The target is profilin, a small actin-binding protein. The site covers its N-terminus and first helix, a neighboring loop and strand, and its C-terminal end. The binder is an antibody Fv. Every structure and outcome here comes from prediction, and none has been measured.

Target sequence: MSWQAYVDTSLVATGHIDKGAIVSAAGDSAWATSADFQLKPEEMKAISSIVSENKAAIDKAFAEGLYIGGERYVLTRVEGRSLYARAGRLGVAVAKTTQAIVVGHHGEAQVAGNATSTVEALADYLIGQGY

Starting design: VH: QVQLVQSGAEVKKPGSSVKVSCKASGYFYPGDAISWVRQAPGQGLEWIGGIFYDSELTNYNAKFQGRVTITVDKSTTTAYMELSSLRSEDTAVYFCAREGGKEYQGAMDVWGQGTTVTVSS VL: DIQMTQSPSSLSASVGDRVTITCKASQSVYSYLAWYQQKPGKAPKFLIYAASSRASGVPDRFSGSGSGTDFTLTISSLQPEDFATYFCQQSVTLRDTFGQGTKLEIK

Predicted complex (target, then binder):
Amino acid sequence: MSWQAYVDTSLVATGHIDKGAIVSAAGDSAWATSADFQLKPEEMKAISSIVSENKAAIDKAFAEGLYIGGERYVLTRVEGRSLYARAGRLGVAVAKTTQAIVVGHHGEAQVAGNATSTVEALADYLIGQGY
Amino acid sequence: QVQLVQSGAEVKKPGSSVKVSCKASGYFYPGDAISWVRQAPGQGLEWIGGIFYDSELTNYNAKFQGRVTITVDKSTTTAYMELSSLRSEDTAVYFCAREGGKEYQGAMDVWGQGTTVTVSS
Amino acid sequence: DIQMTQSPSSLSASVGDRVTITCKASQSVYSYLAWYQQKPGKAPKFLIYAASSRASGVPDRFSGSGSGTDFTLTISSLQPEDFATYFCQQSVTLRDTFGQGTKLEIK
Repeated sequence: MSWQAYVDTSLVATGHIDKGAIVSAAGDSAWATSADFQLKPEEMKAISSIVSENKAAIDKAFAEGLYIGGERYVLTRVEGRSLYARAGRLGVAVAKTTQAIVVGHHGEAQVAGNATSTVEALADYLIGQGY
Repeated sequence: QVQLVQSGAEVKKPGSSVKVSCKASGYFYPGDAISWVRQAPGQGLEWIGGIFYDSELTNYNAKFQGRVTITVDKSTTTAYMELSSLRSEDTAVYFCAREGGKEYQGAMDVWGQGTTVTVSS
Repeated sequence: DIQMTQSPSSLSASVGDRVTITCKASQSVYSYLAWYQQKPGKAPKFLIYAASSRASGVPDRFSGSGSGTDFTLTISSLQPEDFATYFCQQSVTLRDTFGQGTKLEIK
């Protein structure tokens, strides 16, 4: 049983995600991460609050941006348990499950729609497994 | 550094339950798990299920779903496996093992000494 | 679930022989493949992780190779203490599976 396997195989190996992570639903622990994709504690908490539908956190992120690895992304969409944020051609897709949060970053050569679909598919799979 | 010490051998009657303990001495990282693996006499290794230590999320082999429960007690750093409705086919050595999540990609890097469970009338 | 099939089920060999044991997965496990050695009456011993990385203290005569579905454990020069049963294990999903084992006997 490996959380790192899901990051490596279900996110990065698809070609639609360049860096990924799986964090606890509470946003307090990273269970798996790609190399050089380090989420700061405050960044994980912000993500968790937004995808848990915390209104103040959503409003703050739309106003000030969402920080990922210290870099600012513009929050463009929040839909229930999911979000998408952009920095130019770079993007971050996030989806919450019952127990976890799936985070997928994409680079300039990758497509936002494919990255979002990849993150959502893994989140749906984990929910189906009881996570 | 991590050691797993299991409870002693058990002799059980069919229809009863057994609860095997697995005490760890050492630290668990996020993503580490404890798995339970059994081996019937002369047979191979059979994965029963596992628990992620920190989150306490469980997964079971479908064969055992409904009659196995795996838990952890973080205050004592001890995992438990309880198997109910025992039958003679459950006679086996039961091992606990640590799965090193990130460091070992879920390989079982530390094993307990095993607990023999004998189910007979 | 991912089925792991080892080959051969058993073999006889002499001290000094080069031995190859294979493990085949029913679908890709990428590099999430481990090898264990087990002697009678004892717990399995951790040998190889990530398909090819040796565990601490494992002699360099043990090597693992492969990725995806086809994996190999090689013992380059068999020693008396290497007579045991060997198991592969995948960890790529939330449900671990083991190969059926390969018993290595002294000739």

Binder residues are marked HC (heavy chain) or LC (light chain), and unmarked residues are profilin's. Numbering runs sequentially along each chain. Each design is compared with the baseline, the best design so far, and its edits are kept only if it becomes the new baseline.

At the start, HC F52 lies against M1 and W3, while HC E99 and LC D96 hydrogen-bond to the M1 backbone. HC L57 touches W31, Q99 and Y131. LC Y30, LC Y32 and LC L94 line the first helix.

## Design 1

HC F52K + LC Y30Q ranks worse than the starting design. The lysine hydrogen-bonds to the M1 backbone but gives up the ring's packing against M1 and W3, possibly a poor trade beside two hydrophobic side chains. LC Q30 keeps contact with T9 and adds a hydrogen bond.

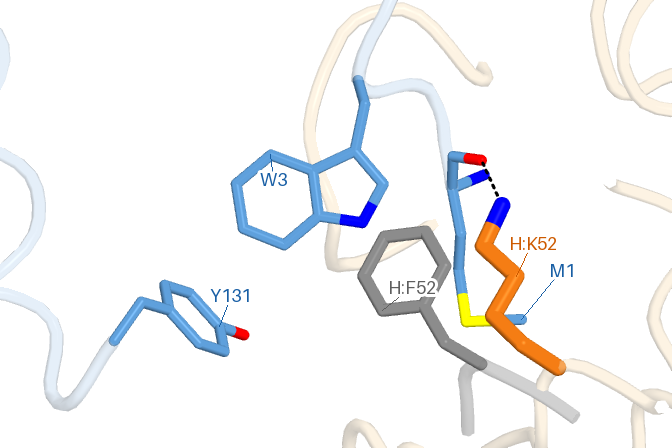
HC F52K near M1 and W3, with the old side chain gray, the new one orange and target residues blue. Each close-up shows one of several predicted models, with close polar atoms joined by dashes; the discussion ignores those that don't recur across predictions.

## Design 2

HC G31F + HC F52Y + LC Y30T underperforms in silico. HC F31 gains packing against A30, W31 and A32, while HC S55 loses W31. HC Y52 keeps the ring's contacts and bonds to the M1 backbone, and LC T30 still meets T9. These contacts do not explain the decline.

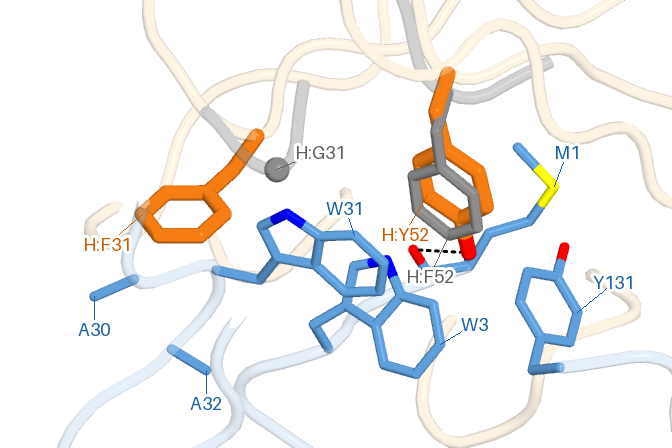
HC G31F + HC F52Y with target M1, W3, A30, W31 and A32.

## Design 3

HC P30E + HC T58Y + LC L94M is favored by the calculation and becomes the baseline. HC E30 hydrogen-bonds to S29, which proline only grazed. In CDR-L3, LC M94 gives up Q129 and a hydrogen bond to Y6 but reaches M1 and W3, a nonpolar patch that may suit its flexible side chain. HC Y58 keeps the backbone bond to Y131. No single edit can take the credit.

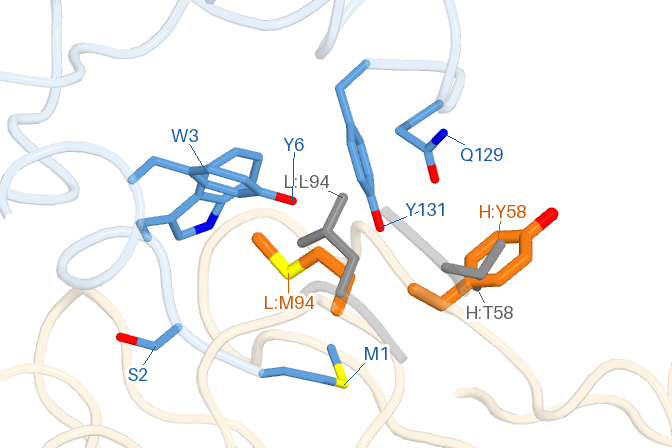
LC L94M + HC T58Y with M1, W3, Y6 and Y131.

## Design 4

HC S35T + HC F52Y + LC T93Y ranks far worse. HC T35 makes no steady contact, HC Y52 again bonds to M1, and LC Y93 engages S2, A5, Y6 and T9. However, hydrogen bonds to S29, A30 and Q4 disappear elsewhere, suggesting that the added bulk shifts the fit.

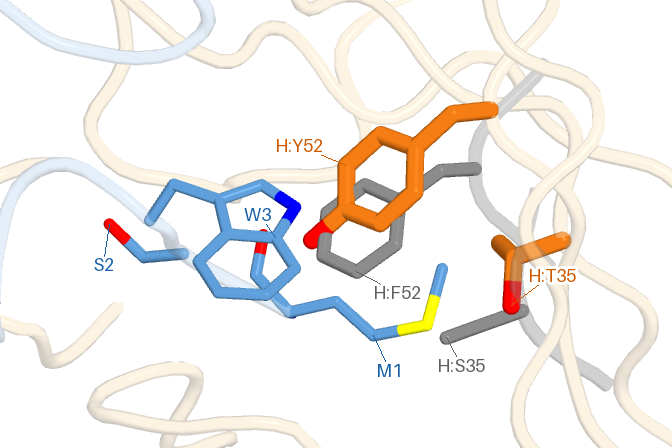
HC S35T + HC F52Y with M1, S2 and W3.

## Design 5

HC F52M + HC L57Y + LC S91P is strongly disfavored by the calculation. Both CDR-H2 replacements keep their partners, and LC P91 gains a backbone bond to M1. The bonds to S29 and A30 are lost, however, and LC Y32 leaves S2. Altered side-chain shapes or a stiffer CDR-L3 could be responsible.

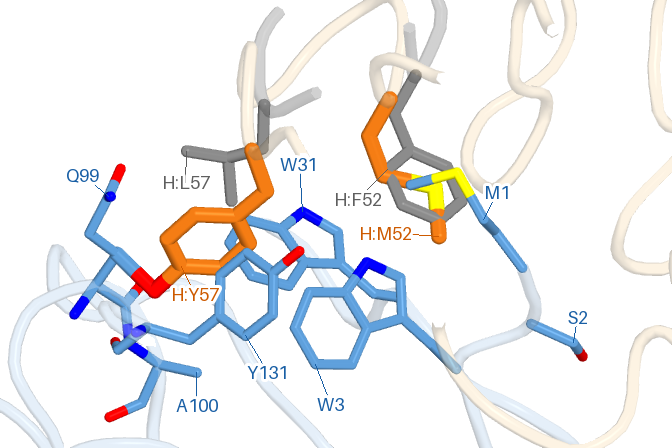
HC F52M + HC L57Y with M1, W3, W31, Q99 and Y131.

## Design 6

HC S55F + LC V92I underperforms badly in silico. The phenylalanine touches W31 as serine did, and LC I92 only brushes the helix. Nearby, HC L57 loses Q99 and HC Y58 loses its bond to Y131, so the ring may crowd CDR-H2.

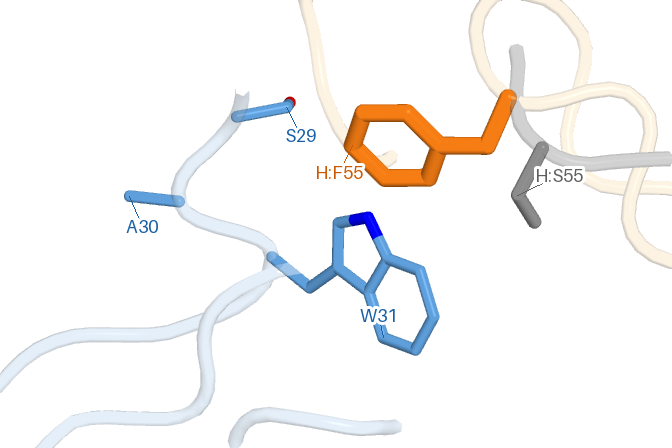
HC S55F with S29, A30 and W31.

## Design 7

HC L57F + LC V92M is much less likely to bind, by the model. HC F57 reaches the same residues as leucine, and LC M92 hardly meets the target. Hydrogen bonds to S29 and Y131 drop out, perhaps because a flat ring fits here less well than a branched chain.

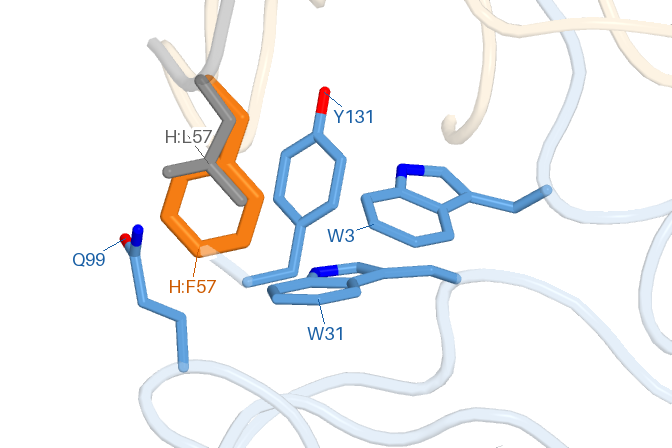
HC L57F with W3, W31, Q99 and Y131.

## Design 8

HC E30P + LC S91A + LC M94L is predicted to be harmful. Two of these edits restore starting residues: proline cannot make glutamate's bond to S29, and leucine here misses W3. LC A91 remains marginal, while LC Y32 loses its S2 contact and its bond to A5. Any of these losses could contribute.

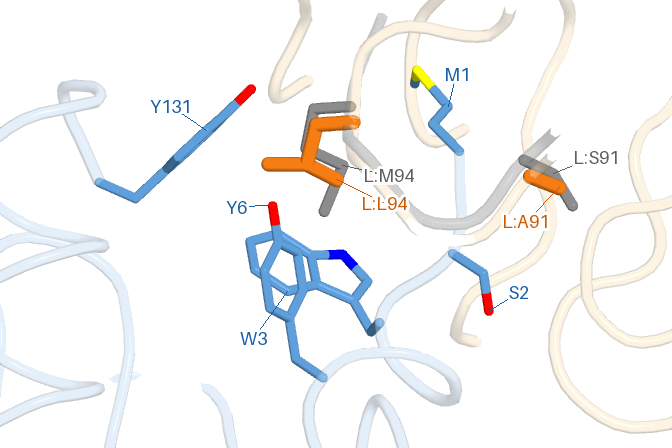
LC S91A + LC M94L with M1, W3, Y6 and Y131.

## Design 9

HC E99S + HC A107G outperforms the baseline in silico and replaces it. Neither new CDR-H3 residue contacts the target steadily, and the glutamate's bond to M1 is gone. Instead, LC S91 and LC T93 form backbone-to-backbone bonds with M1, and LC D96 packs against it. The smaller side chains may let the N-terminus settle against CDR-L3.

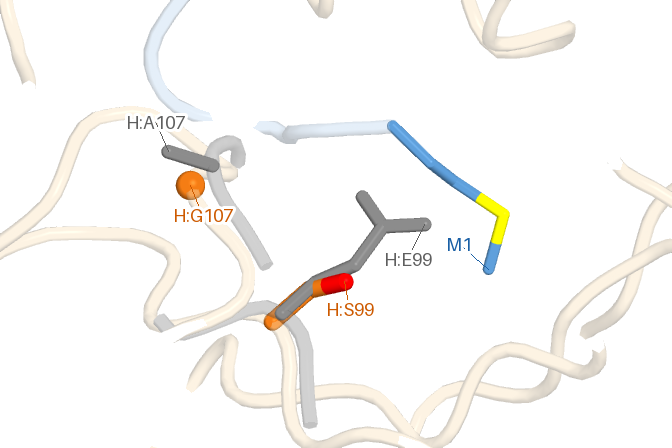
HC E99S + HC A107G with M1.

## Design 10

HC E30P + HC K102R + LC M94L is predicted to be harmless, ranking about level, and the baseline stays. Bonds to S29 and A30 are lost, but LC L94 now touches M1, S2, W3, Y6 and Y131, and the heavy chain gains N-terminal contacts. These gains may offset the losses, and neither HC E30 nor LC M94 appears essential.

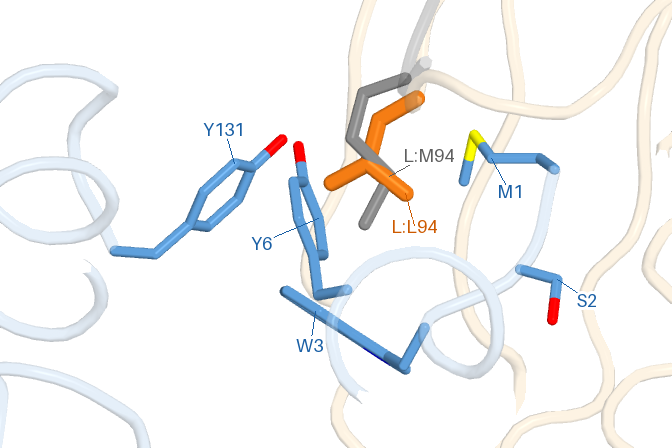
LC M94L with M1, S2, W3, Y6 and Y131.

## Design 11

HC E30H + HC G31W + LC M94Q ranks worse. Both new CDR-H1 rings rest against target W31. LC Q94 bonds to the S2 backbone but no longer covers M1 and W3, which suggests that a polar amide is a poor match for this patch.

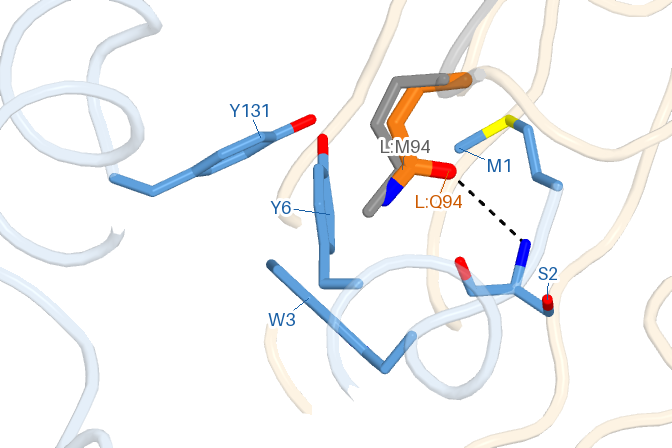
LC M94Q with M1, S2, W3 and Y6.

## Design 12

HC Y58S + HC K102N + HC G106Y is heavily disfavored by the calculation. HC S58 loses the backbone bond to Y131, and the shorter HC N102 lets go of A30 and W31. HC Y106 reaches Q4 and D8, but LC Y32 loses its bonds to the helix backbone, as though the tyrosines compete for space.

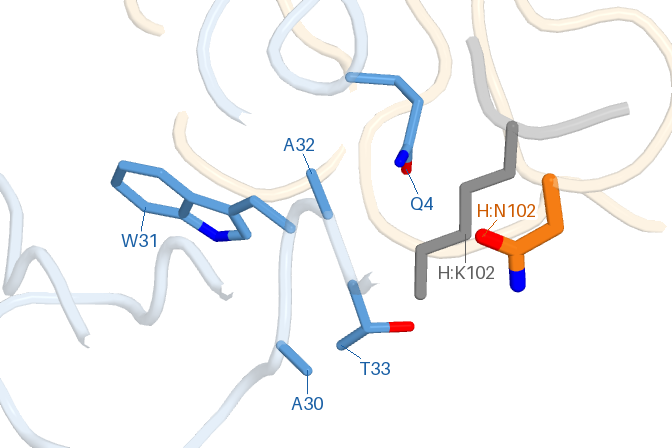
HC K102N with Q4, A30, W31 and T33.

## Design 13

HC G101T + HC K102M + LC Y32N is less likely to bind, by the model. HC T101 has no steady contact, and HC M102 shifts to Q4, A32 and T33. The small LC N32 loses the tyrosine's hold on Q4, A5 and D8, a plausible cost despite new CDR-H3 bonds to M1 and S2.

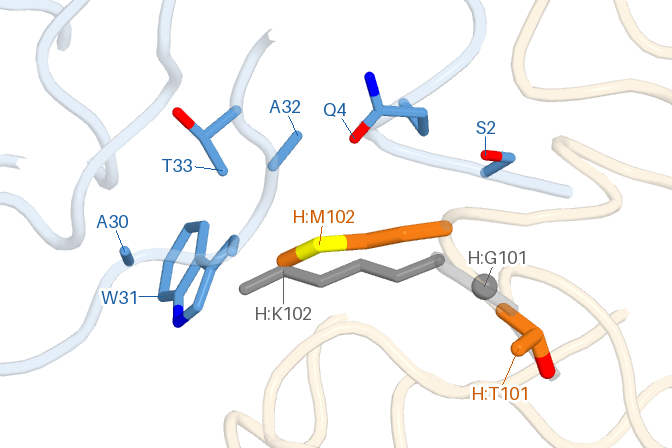
HC G101T + HC K102M with Q4, A32 and T33.

## Design 14

HC S55Q + HC K102R underperforms in silico. Glutamine keeps the W31 contact, but arginine finds no steady partner and HC W47 loses M1. Positive charge alone does not seem to reproduce lysine's contacts, although the same edit was tolerated in design 10.

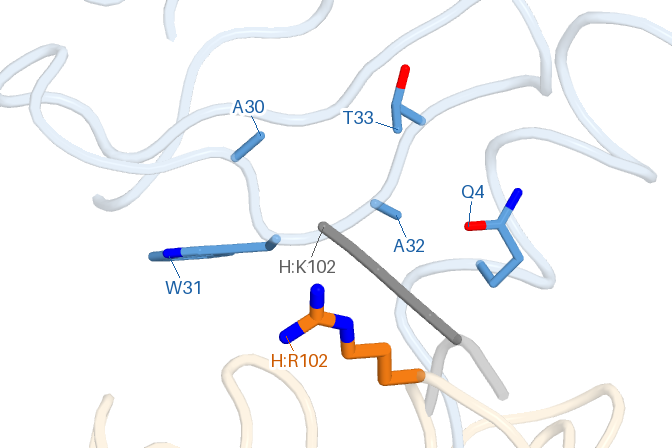
HC K102R with Q4, A30, W31 and T33.

## Design 15

HC D54F + HC Q105Y + LC Y30G is predicted to be helpful and becomes the baseline. HC F54 has no steady contact, HC Y105 only grazes D8, and LC G30 gives up T9. HC E30 gains packing against W31, but contacts with M1, W3 and A30 are lost elsewhere. The contacts leave this gain unexplained.

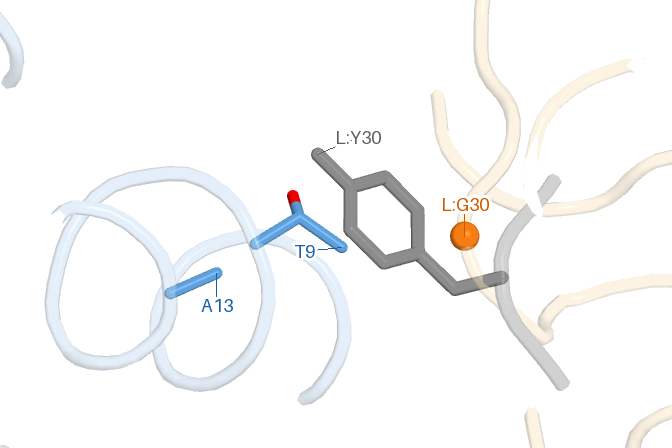
LC Y30G with T9 and A13.

## Design 16

HC I51L + HC F52Y + HC G106V ranks far worse. The model cannot place the antibody reliably, so there are no new contacts to compare. All three positions lay near M1, where extra bulk may be hard to accommodate.

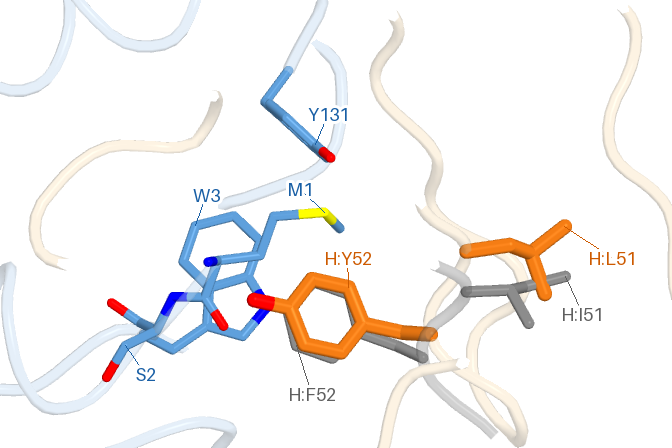
HC I51L + HC F52Y with M1, S2 and W3.

## Design 17

HC L57W + LC V92L + LC T93N is predicted to be very harmful. The tryptophan leaves W31 and Q99 for M1, and HC Y58 and HC N59 lose their bonds to Y131. LC L92 still touches T9, but LC S91 and LC N93 lack the backbone bonds to M1. Disruption at both ends of profilin probably contributes.

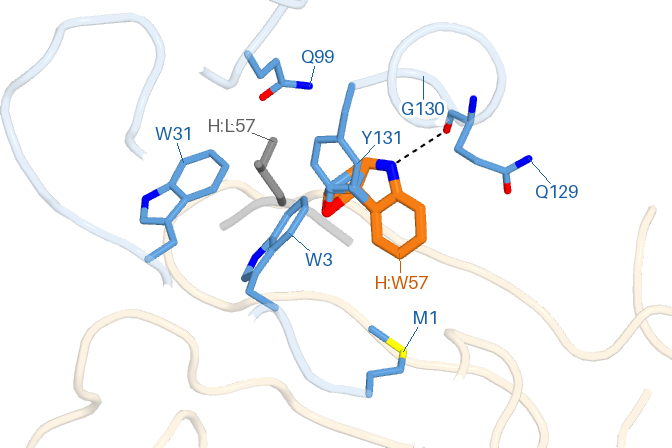
HC L57W with M1, W31, Q99 and Y131.

## What the predictions favor

Design 15 is the best overall and ranks far better than the start. It carries HC P30E + HC D54F + HC T58Y + HC E99S + HC Q105Y + HC A107G + LC Y30G + LC L94M.

Final design: VH: QVQLVQSGAEVKKPGSSVKVSCKASGYFYEGDAISWVRQAPGQGLEWIGGIFYFSELYNYNAKFQGRVTITVDKSTTTAYMELSSLRSEDTAVYFCARSGGKEYYGGMDVWGQGTTVTVSS VL: DIQMTQSPSSLSASVGDRVTITCKASQSVGSYLAWYQQKPGKAPKFLIYAASSRASGVPDRFSGSGSGTDFTLTISSLQPEDFATYFCQQSVTMRDTFGQGTKLEIK

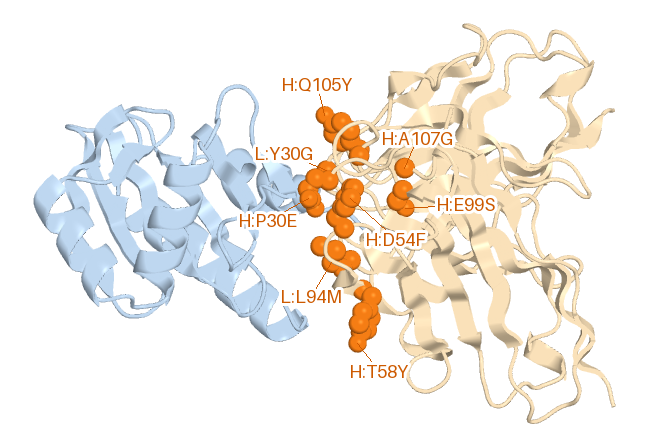
The final complex, with profilin pale blue, the binder pale orange and side chains that differ from the start as orange spheres.

Because edits always came in groups, preferences at single positions are inferences. The predictions favor enclosing profilin's N-terminus, with HC F52 and a nonpolar methionine or leucine at LC 94 against M1 and W3. LC S91, LC T93 and LC D96 hydrogen-bond to the M1 backbone, an arrangement seen with small residues at HC 99 and HC 107.

Around that core, they favor LC Y32 on the first helix, HC L57 against W31, Q99 and Y131, and hydrogen bonds to Y131 from HC N59 and the HC Y58 backbone. A small HC S55 suits the edge by W31. The long, polar HC E30 and HC K102 reach the stretch from S29 to T33, though they appear more replaceable.

The changes to avoid, by the model, are replacing HC F52, even with tyrosine, putting aromatics at HC 57, enlarging HC 55, HC 106 or LC 92, shrinking LC Y32, and making LC 94 polar. New local contacts often accompany a worse ranking when established hydrogen bonds are lost elsewhere.